Client: The target is FabZ from Rhodanobacteraceae, the 3-hydroxyacyl-[acyl-carrier-protein] dehydratase of bacterial fatty acid synthesis. The site consists mostly of loops and strands, and the binder is a 120-residue nanobody.

The target sequence is: MTDTASFVRPLRFDANHPSFAGHFPGRPIVAGVLMLEQAAEALRTWRGLGVRQVIDAKFLAPLLPDEDARVELDALGGRRYRFVVRRDDDVLVKGTLEASE

The starting nanobody is: EVQLVESGGRLVRTGGSLRLSCAASGLTFSAYNVSWFRQAPGKEREVVADISPSGKRTWHADFVKGRFTISRDNAKNTVYLQMNSLKPEDTAVYYCARIVYMFGPTPDHWGQGTQVTVSS

How should I read the comparisons?

Consultant: All structures and binding effects here are computed predictions, with no experimental measurement behind them. Each variant is compared with the template, meaning the best design so far. Residues are numbered sequentially along each chain, not by an antibody scheme.

Client: What does Tyr101Phe in CDR3 do?

Consultant: It scores far below the template. The binder's Tyr101 lies against target Ile29, Leu60, Ala61 and Pro62, while its backbone hydrogen-bonds to the backbones of Gly32 and Phe59. Phenylalanine lacks only the hydroxyl, yet the variant has no reliable predicted placement. That suggests the hydroxyl matters, though these contacts do not explain why.

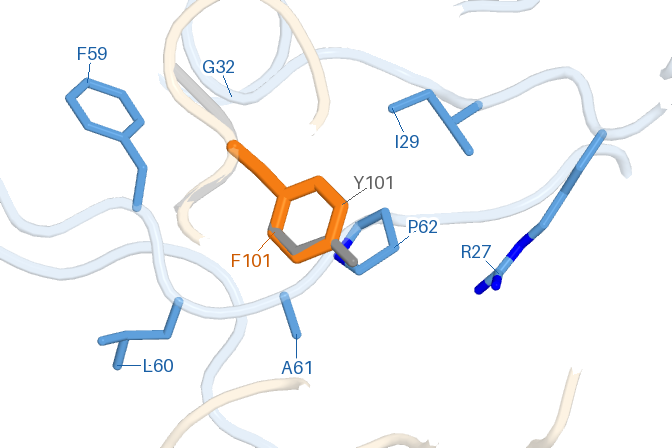
Tyr101Phe, with the old side chain gray, the new one orange and target residues blue, including Ile29, Leu60 and Pro62. The close-ups each come from a single predicted structure, whose polar contacts are dashed; some don't hold up in repeat predictions, and the text doesn't count them.

Client: And Ser54Arg in CDR2?

Consultant: That variant scores below the template. Ser54 hydrogen-bonds to target Asp90 through both backbone and side chain. Arginine might seem a good partner for an acid, but the modelled complex becomes uncertain. A short polar group probably fits this close approach better than a long charged one.

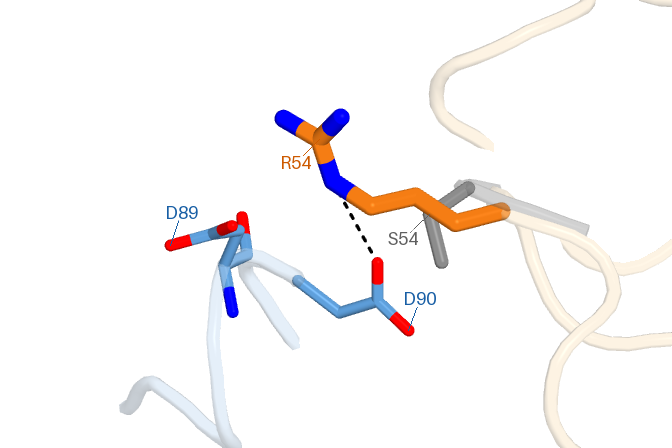
Ser54Arg beside target Asp89 and Asp90.

Client: How does Asp50Trp, also in CDR2, fare?

Consultant: It scores far below the template. Asp50 rests against target Arg27 and forms a salt bridge with it. Tryptophan removes the charge and adds considerable bulk. Either could be responsible, and without a dependable structure for the variant they cannot be separated.

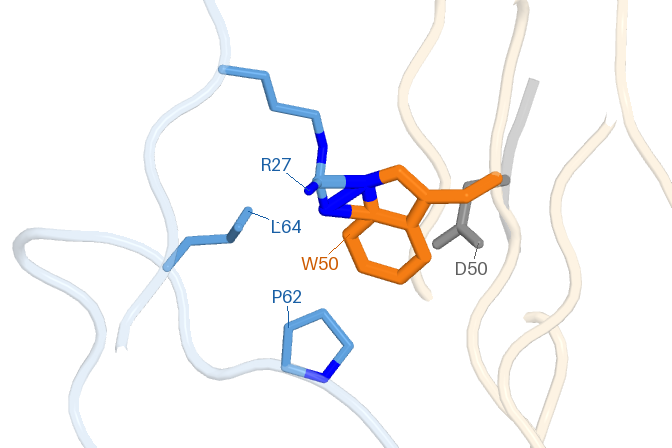
Asp50Trp with target Arg27, Pro62 and Leu64.

Client: What about Arg57Asn in the same loop?

Consultant: This scores far below the template too. The binder's Arg57 forms salt bridges with target Glu67 and Asp88, and lies against target Arg87 despite their like charges. Asparagine is neutral and shorter, so it presumably cannot bridge those acids. The prediction does not settle on a binding arrangement.

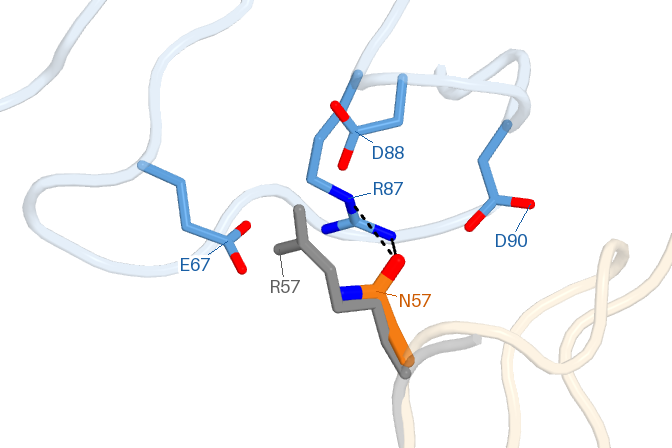
Arg57Asn near target Glu67, Arg87 and Asp88.

Client: What happens with Phe103Glu in CDR3?

Consultant: The replacement scores below the template. Phe103 makes a nonpolar contact with target Val33, in a helix. Where glutamate would sit is unclear, but holding a charge against that hydrophobic side chain is likely to be costly.

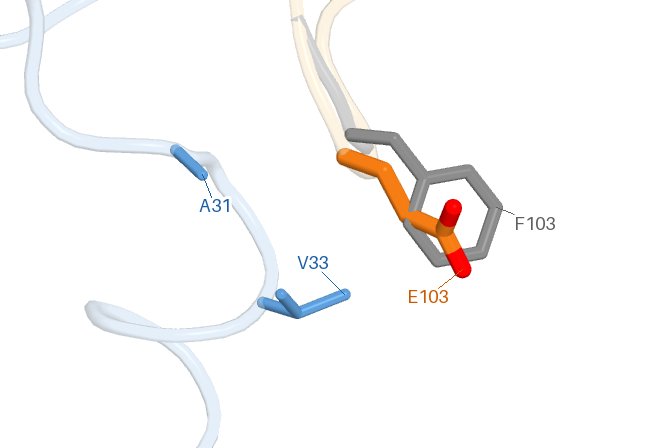
Phe103Glu alongside target Ala31 and Val33.

Client: And at the neighboring position, Met102Leu?

Consultant: Leucine scores below the template. Met102 touches target Val33 and Phe59, and its backbone hydrogen-bonds to those of Gly32 and Val33. The variant yields no trustworthy geometry. Leucine is also hydrophobic, so shape may be the issue: a flexible, unbranched methionine can fit where a branched side chain cannot.

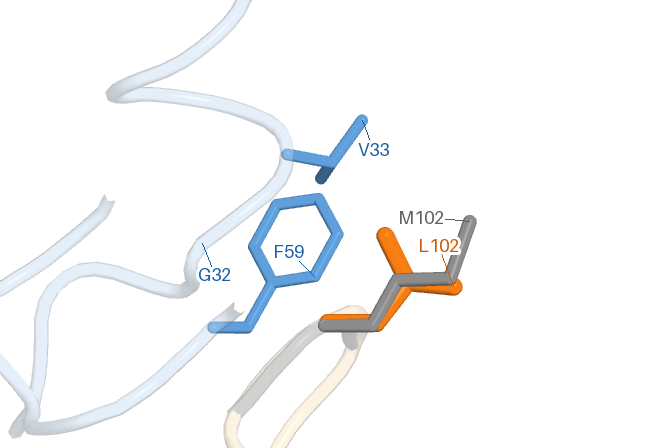
Met102Leu with target Gly32, Val33 and Phe59.

Client: In CDR1, how does Tyr32Arg compare?

Consultant: It scores below the template. The binder's Tyr32 leans on target Leu60, and with arginine the nanobody is no longer placed with confidence. An aromatic ring plausibly covers leucine better than a flexible, charged chain does.

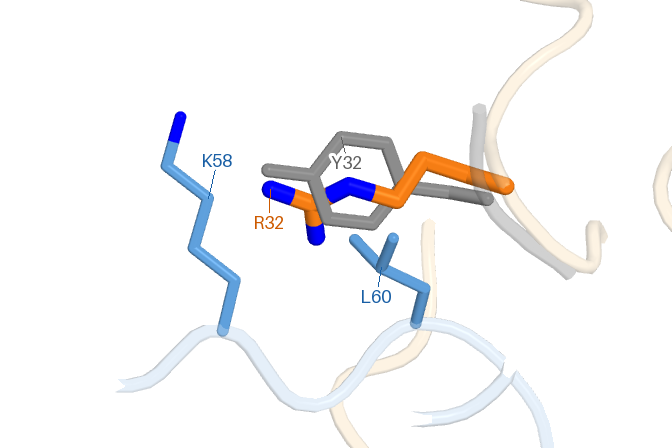
Tyr32Arg next to target Lys58 and Leu60.

Client: Back in CDR2, what does Arg57Tyr give?

Consultant: A variant that scores far below the template. Tyrosine is large, but cannot make arginine's salt bridges to target Glu67 and Asp88, and its own contacts remain unresolved. Together with the asparagine result, this suggests that the position needs a positive charge with reach.

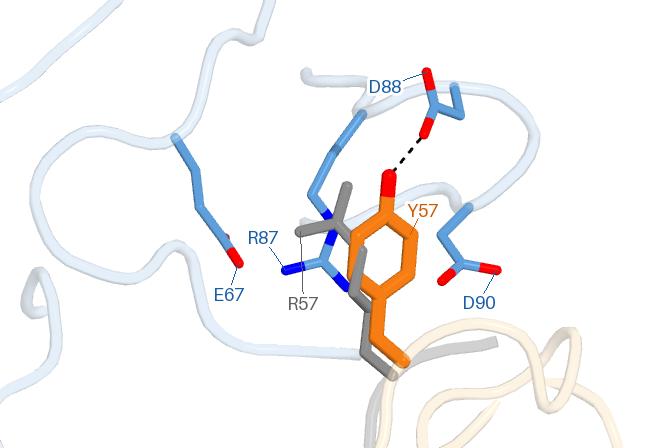
Arg57Tyr among target Glu67, Arg87 and Asp88.

Client: What about Trp59Glu in CDR2?

Consultant: It scores far above the template. Tryptophan lies against target Arg27, whereas glutamate forms a salt bridge with it and touches target Phe24. The surroundings shift as well: binder Ser35 gains a hydrogen bond to target His23, and binder Val47 meets His23 and Phe24. Meanwhile, binder Asp50 loses its salt bridge to Arg27, and Pro105 leaves Phe24.

The predicted gain may come from both the new charge pairing and a closer fit against this target loop. Glu59 is carried forward in the new template.

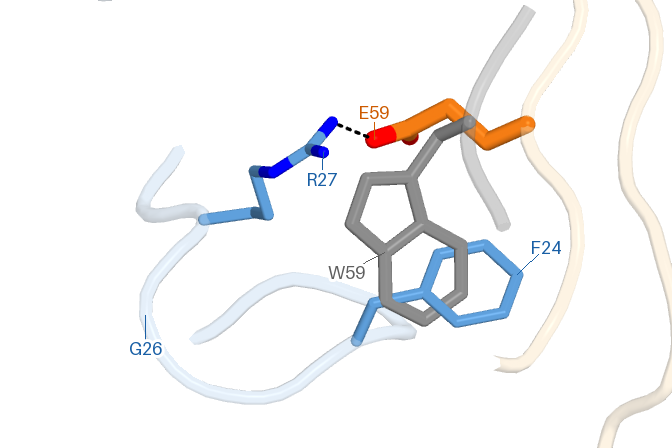
Trp59Glu with target Phe24, Gly26 and Arg27.

Client: On that template, how does Tyr101His in CDR3 do?

Consultant: It scores far below the template. Tyr101 still sits among target Ile29, Leu60, Ala61 and Pro62, while the histidine variant has no convincing docked arrangement. Its smaller, more polar ring probably fills that space poorly.

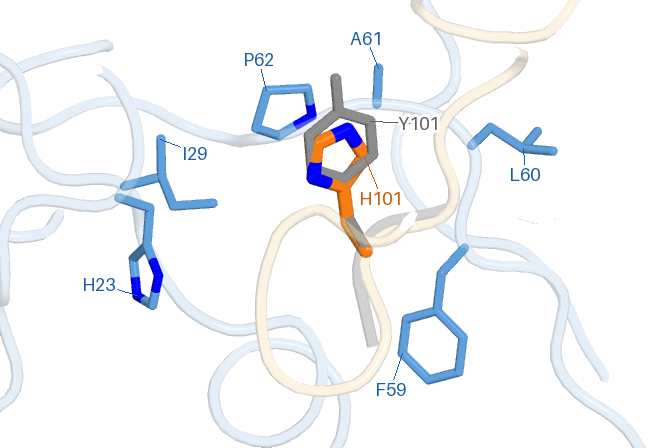
Tyr101His near target His23, Ile29, Leu60 and Pro62.

Client: And Tyr101Asn?

Consultant: Asparagine also scores far below the template. It offers hydrogen-bonding groups but no ring to spread across target Ile29 and Pro62, and the modelled placement is unreliable. Polarity alone does not appear to substitute for tyrosine.

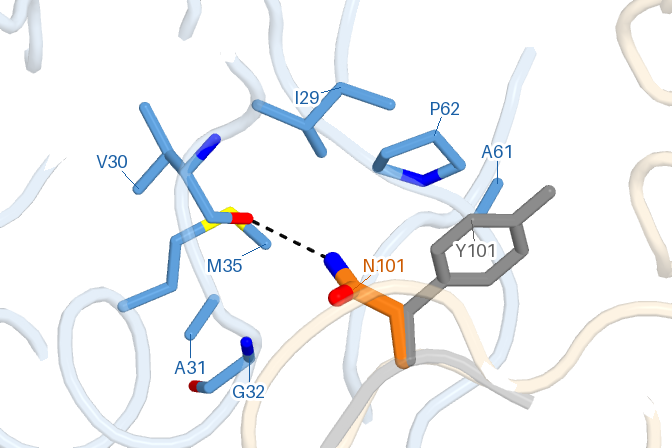
Tyr101Asn with target Ile29, Gly32, Ala61 and Pro62.

Client: What is the effect of Phe103Met in that loop?

Consultant: It scores about level with the template. Phe103 now contacts target Phe20 as well as Val33, and methionine reaches both. Given the earlier glutamate result, the position seems to need hydrophobic bulk, though not necessarily a ring. The template keeps phenylalanine.

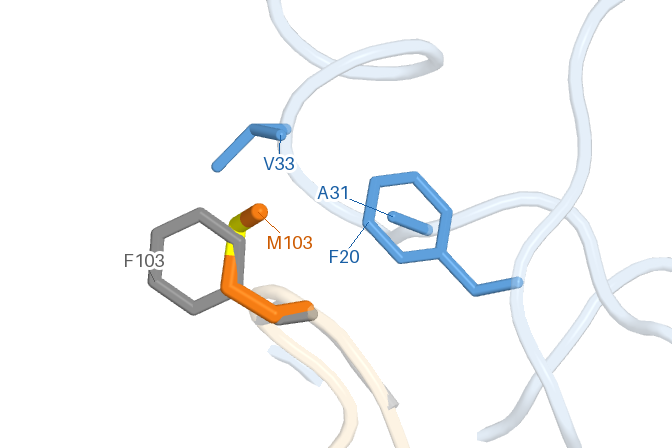
Phe103Met beside target Phe20, Ala31 and Val33.

Client: How about Tyr101Ser?

Consultant: That replacement scores far below the template. Serine has a hydroxyl but cannot span tyrosine's contacts with target Ile29, Leu60, Ala61 and Pro62, and no clear binding mode emerges. Since phenylalanine, histidine and asparagine also fall short, the site seems to favor the full ring and its hydroxyl together.

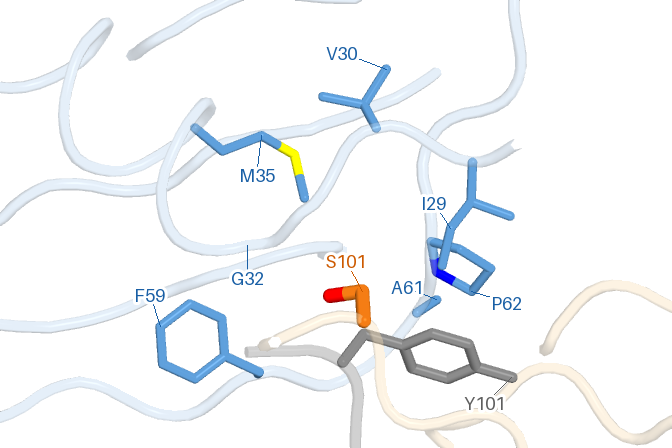
Tyr101Ser near target Ile29, Phe59, Ala61 and Pro62.

Client: What does Glu59Tyr do in CDR2?

Consultant: Tyrosine scores far below the template. It lies against target Arg27, as tryptophan does, but gives up glutamate's salt bridge and its contact with target Phe24. Binder Ser35 and Val47 also lose their contacts with that loop. Both aromatic residues behave alike here, which supports a preference for an acid facing Arg27.

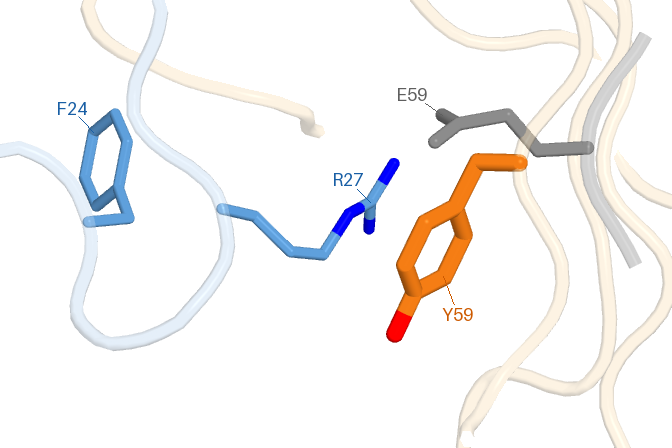
Glu59Tyr with target Phe24 and Arg27.

Client: And Ala31Glu in CDR1?

Consultant: This variant scores above the template. The binder's Ala31 only grazes target Leu60. Glutamate lies against that leucine and reaches target Lys94 to form a salt bridge. It probably helps in two ways, with its carbon chain supplying packing and its tip a complementary charge. Glu31 joins Glu59 in the template.

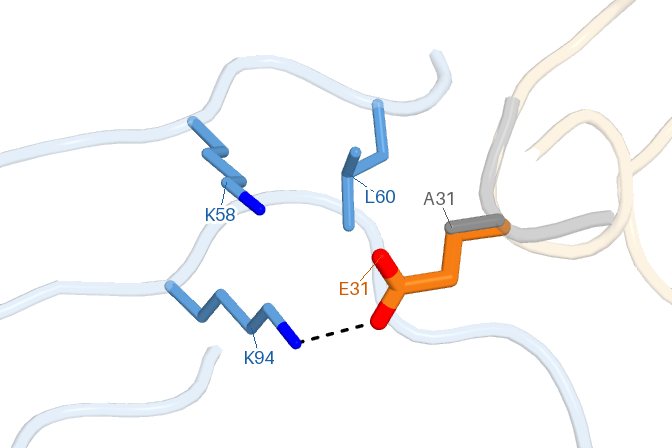
Ala31Glu alongside target Lys58, Leu60 and Lys94.

Client: How does Asp50Ser in CDR2 compare?

Consultant: It scores far below the template. Here Asp50 touches target His23 and Phe24, and serine keeps only Phe24. Elsewhere, binder Ser52 loses its hydrogen bond to target Asp90, and Pro53 leaves target Ala61. Binder Asn33 trades its backbone-to-backbone bond with Leu60 for another hydrogen bond to that backbone, while Pro105 gains contact with target Ile29.

Aspartate therefore matters even without its original salt bridge. With both a larger and a smaller replacement disfavored, it may help set how the whole nanobody sits.

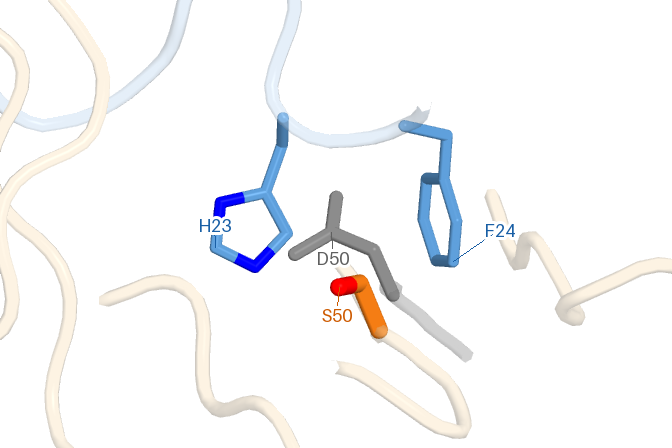
Asp50Ser beside target His23 and Phe24.

Client: What about Ser35His in CDR1?

Consultant: Histidine scores far below the template. Ser35 hydrogen-bonds to target His23, whereas the new ring merely rests against it. Binder Ile99 also loses contact with His23, and Phe103 with target Phe20. The larger side chain probably crowds a spot suited to a small hydrogen-bonding group.

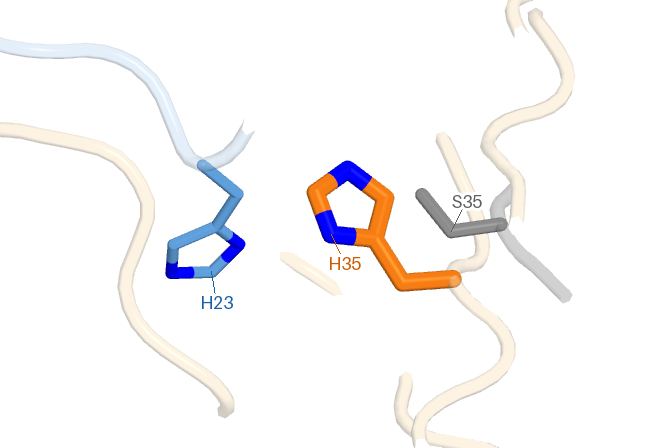
Ser35His and target His23.

Client: What happens with Ile99Met in CDR3?

Consultant: It scores above the template. Both side chains touch target His23, but with methionine, Phe37 in the binder's framework also reaches His23, and Pro105 gains contact with target Ile29. The unbranched chain may let the neighboring surfaces settle closer together. Met99 is kept in the template.

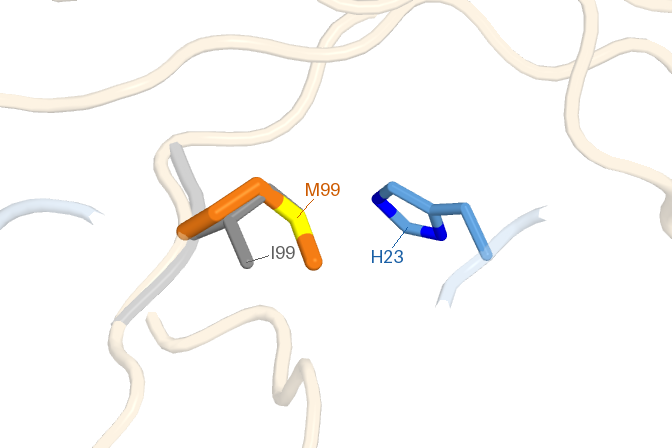
Ile99Met next to target His23.

Client: And Tyr32Lys in CDR1?

Consultant: The variant scores far below the template. Lysine still touches target Leu60, but binder Glu31 and Tyr101 no longer do. Glu31 also loses a salt bridge that it makes with target Lys58 in this template, and a new one between binder Asp62 and target Arg27 does not compensate. As with arginine, losing the ring or adding positive charge near Lys58 may unsettle this patch.

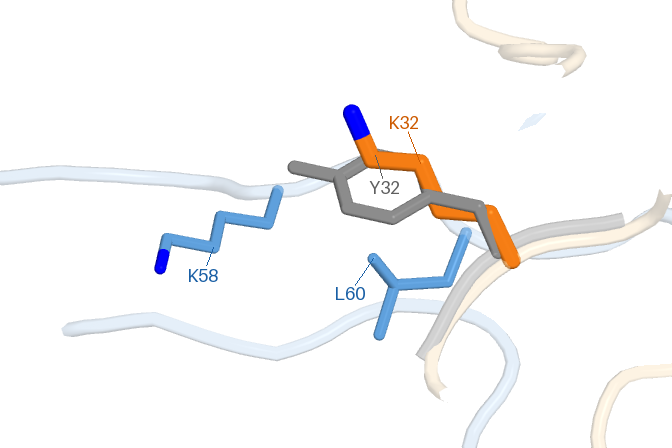
Tyr32Lys with target Lys58 and Leu60.

Client: Which design is best overall?

Consultant: The one carrying Ala31Glu, Trp59Glu and Ile99Met. It scores far above the starting nanobody, and its interface is predicted with confidence.

Its sequence is: EVQLVESGGRLVRTGGSLRLSCAASGLTFSEYNVSWFRQAPGKEREVVADISPSGKRTEHADFVKGRFTISRDNAKNTVYLQMNSLKPEDTAVYYCARMVYMFGPTPDHWGQGTQVTVSS

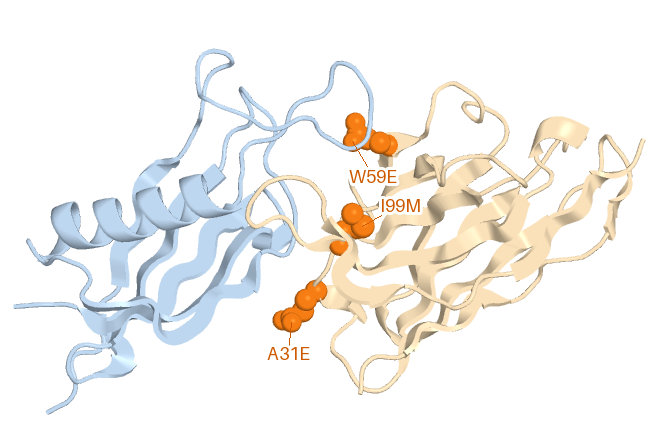
The whole final complex, with the target pale blue, the binder pale orange and the side chains changed by Ala31Glu, Trp59Glu and Ile99Met as orange spheres.

Client: So what does this target want from a binder?

Consultant: In CDR3, the predictions favor tyrosine at 101 and methionine at 102, which combine side-chain packing with hydrogen bonds to the target backbone. Position 103 suits a hydrophobic residue, either phenylalanine or methionine, against target Phe20 and Val33. In CDR1, tyrosine at 32 covers target Leu60.

They also favor matched charges. Binder Glu31 faces target Lys58 and Lys94, binder Glu59 faces target Arg27, and binder Arg57 faces target Glu67 and Asp88. Around target His23, fit appears important, with a small hydrogen-bonding Ser35, Asp50 and a flexible Met99 on the binder. Serine likewise suits position 54 beside target Asp90.

The predictions argue against aromatics at 59, neutral replacements at 57, positive charges at 32, an acid at 103 and extra bulk at 35, 50 or 54. Modest changes also need care, since Tyr101Phe, Met102Leu and Asp50Ser are all expected to weaken binding.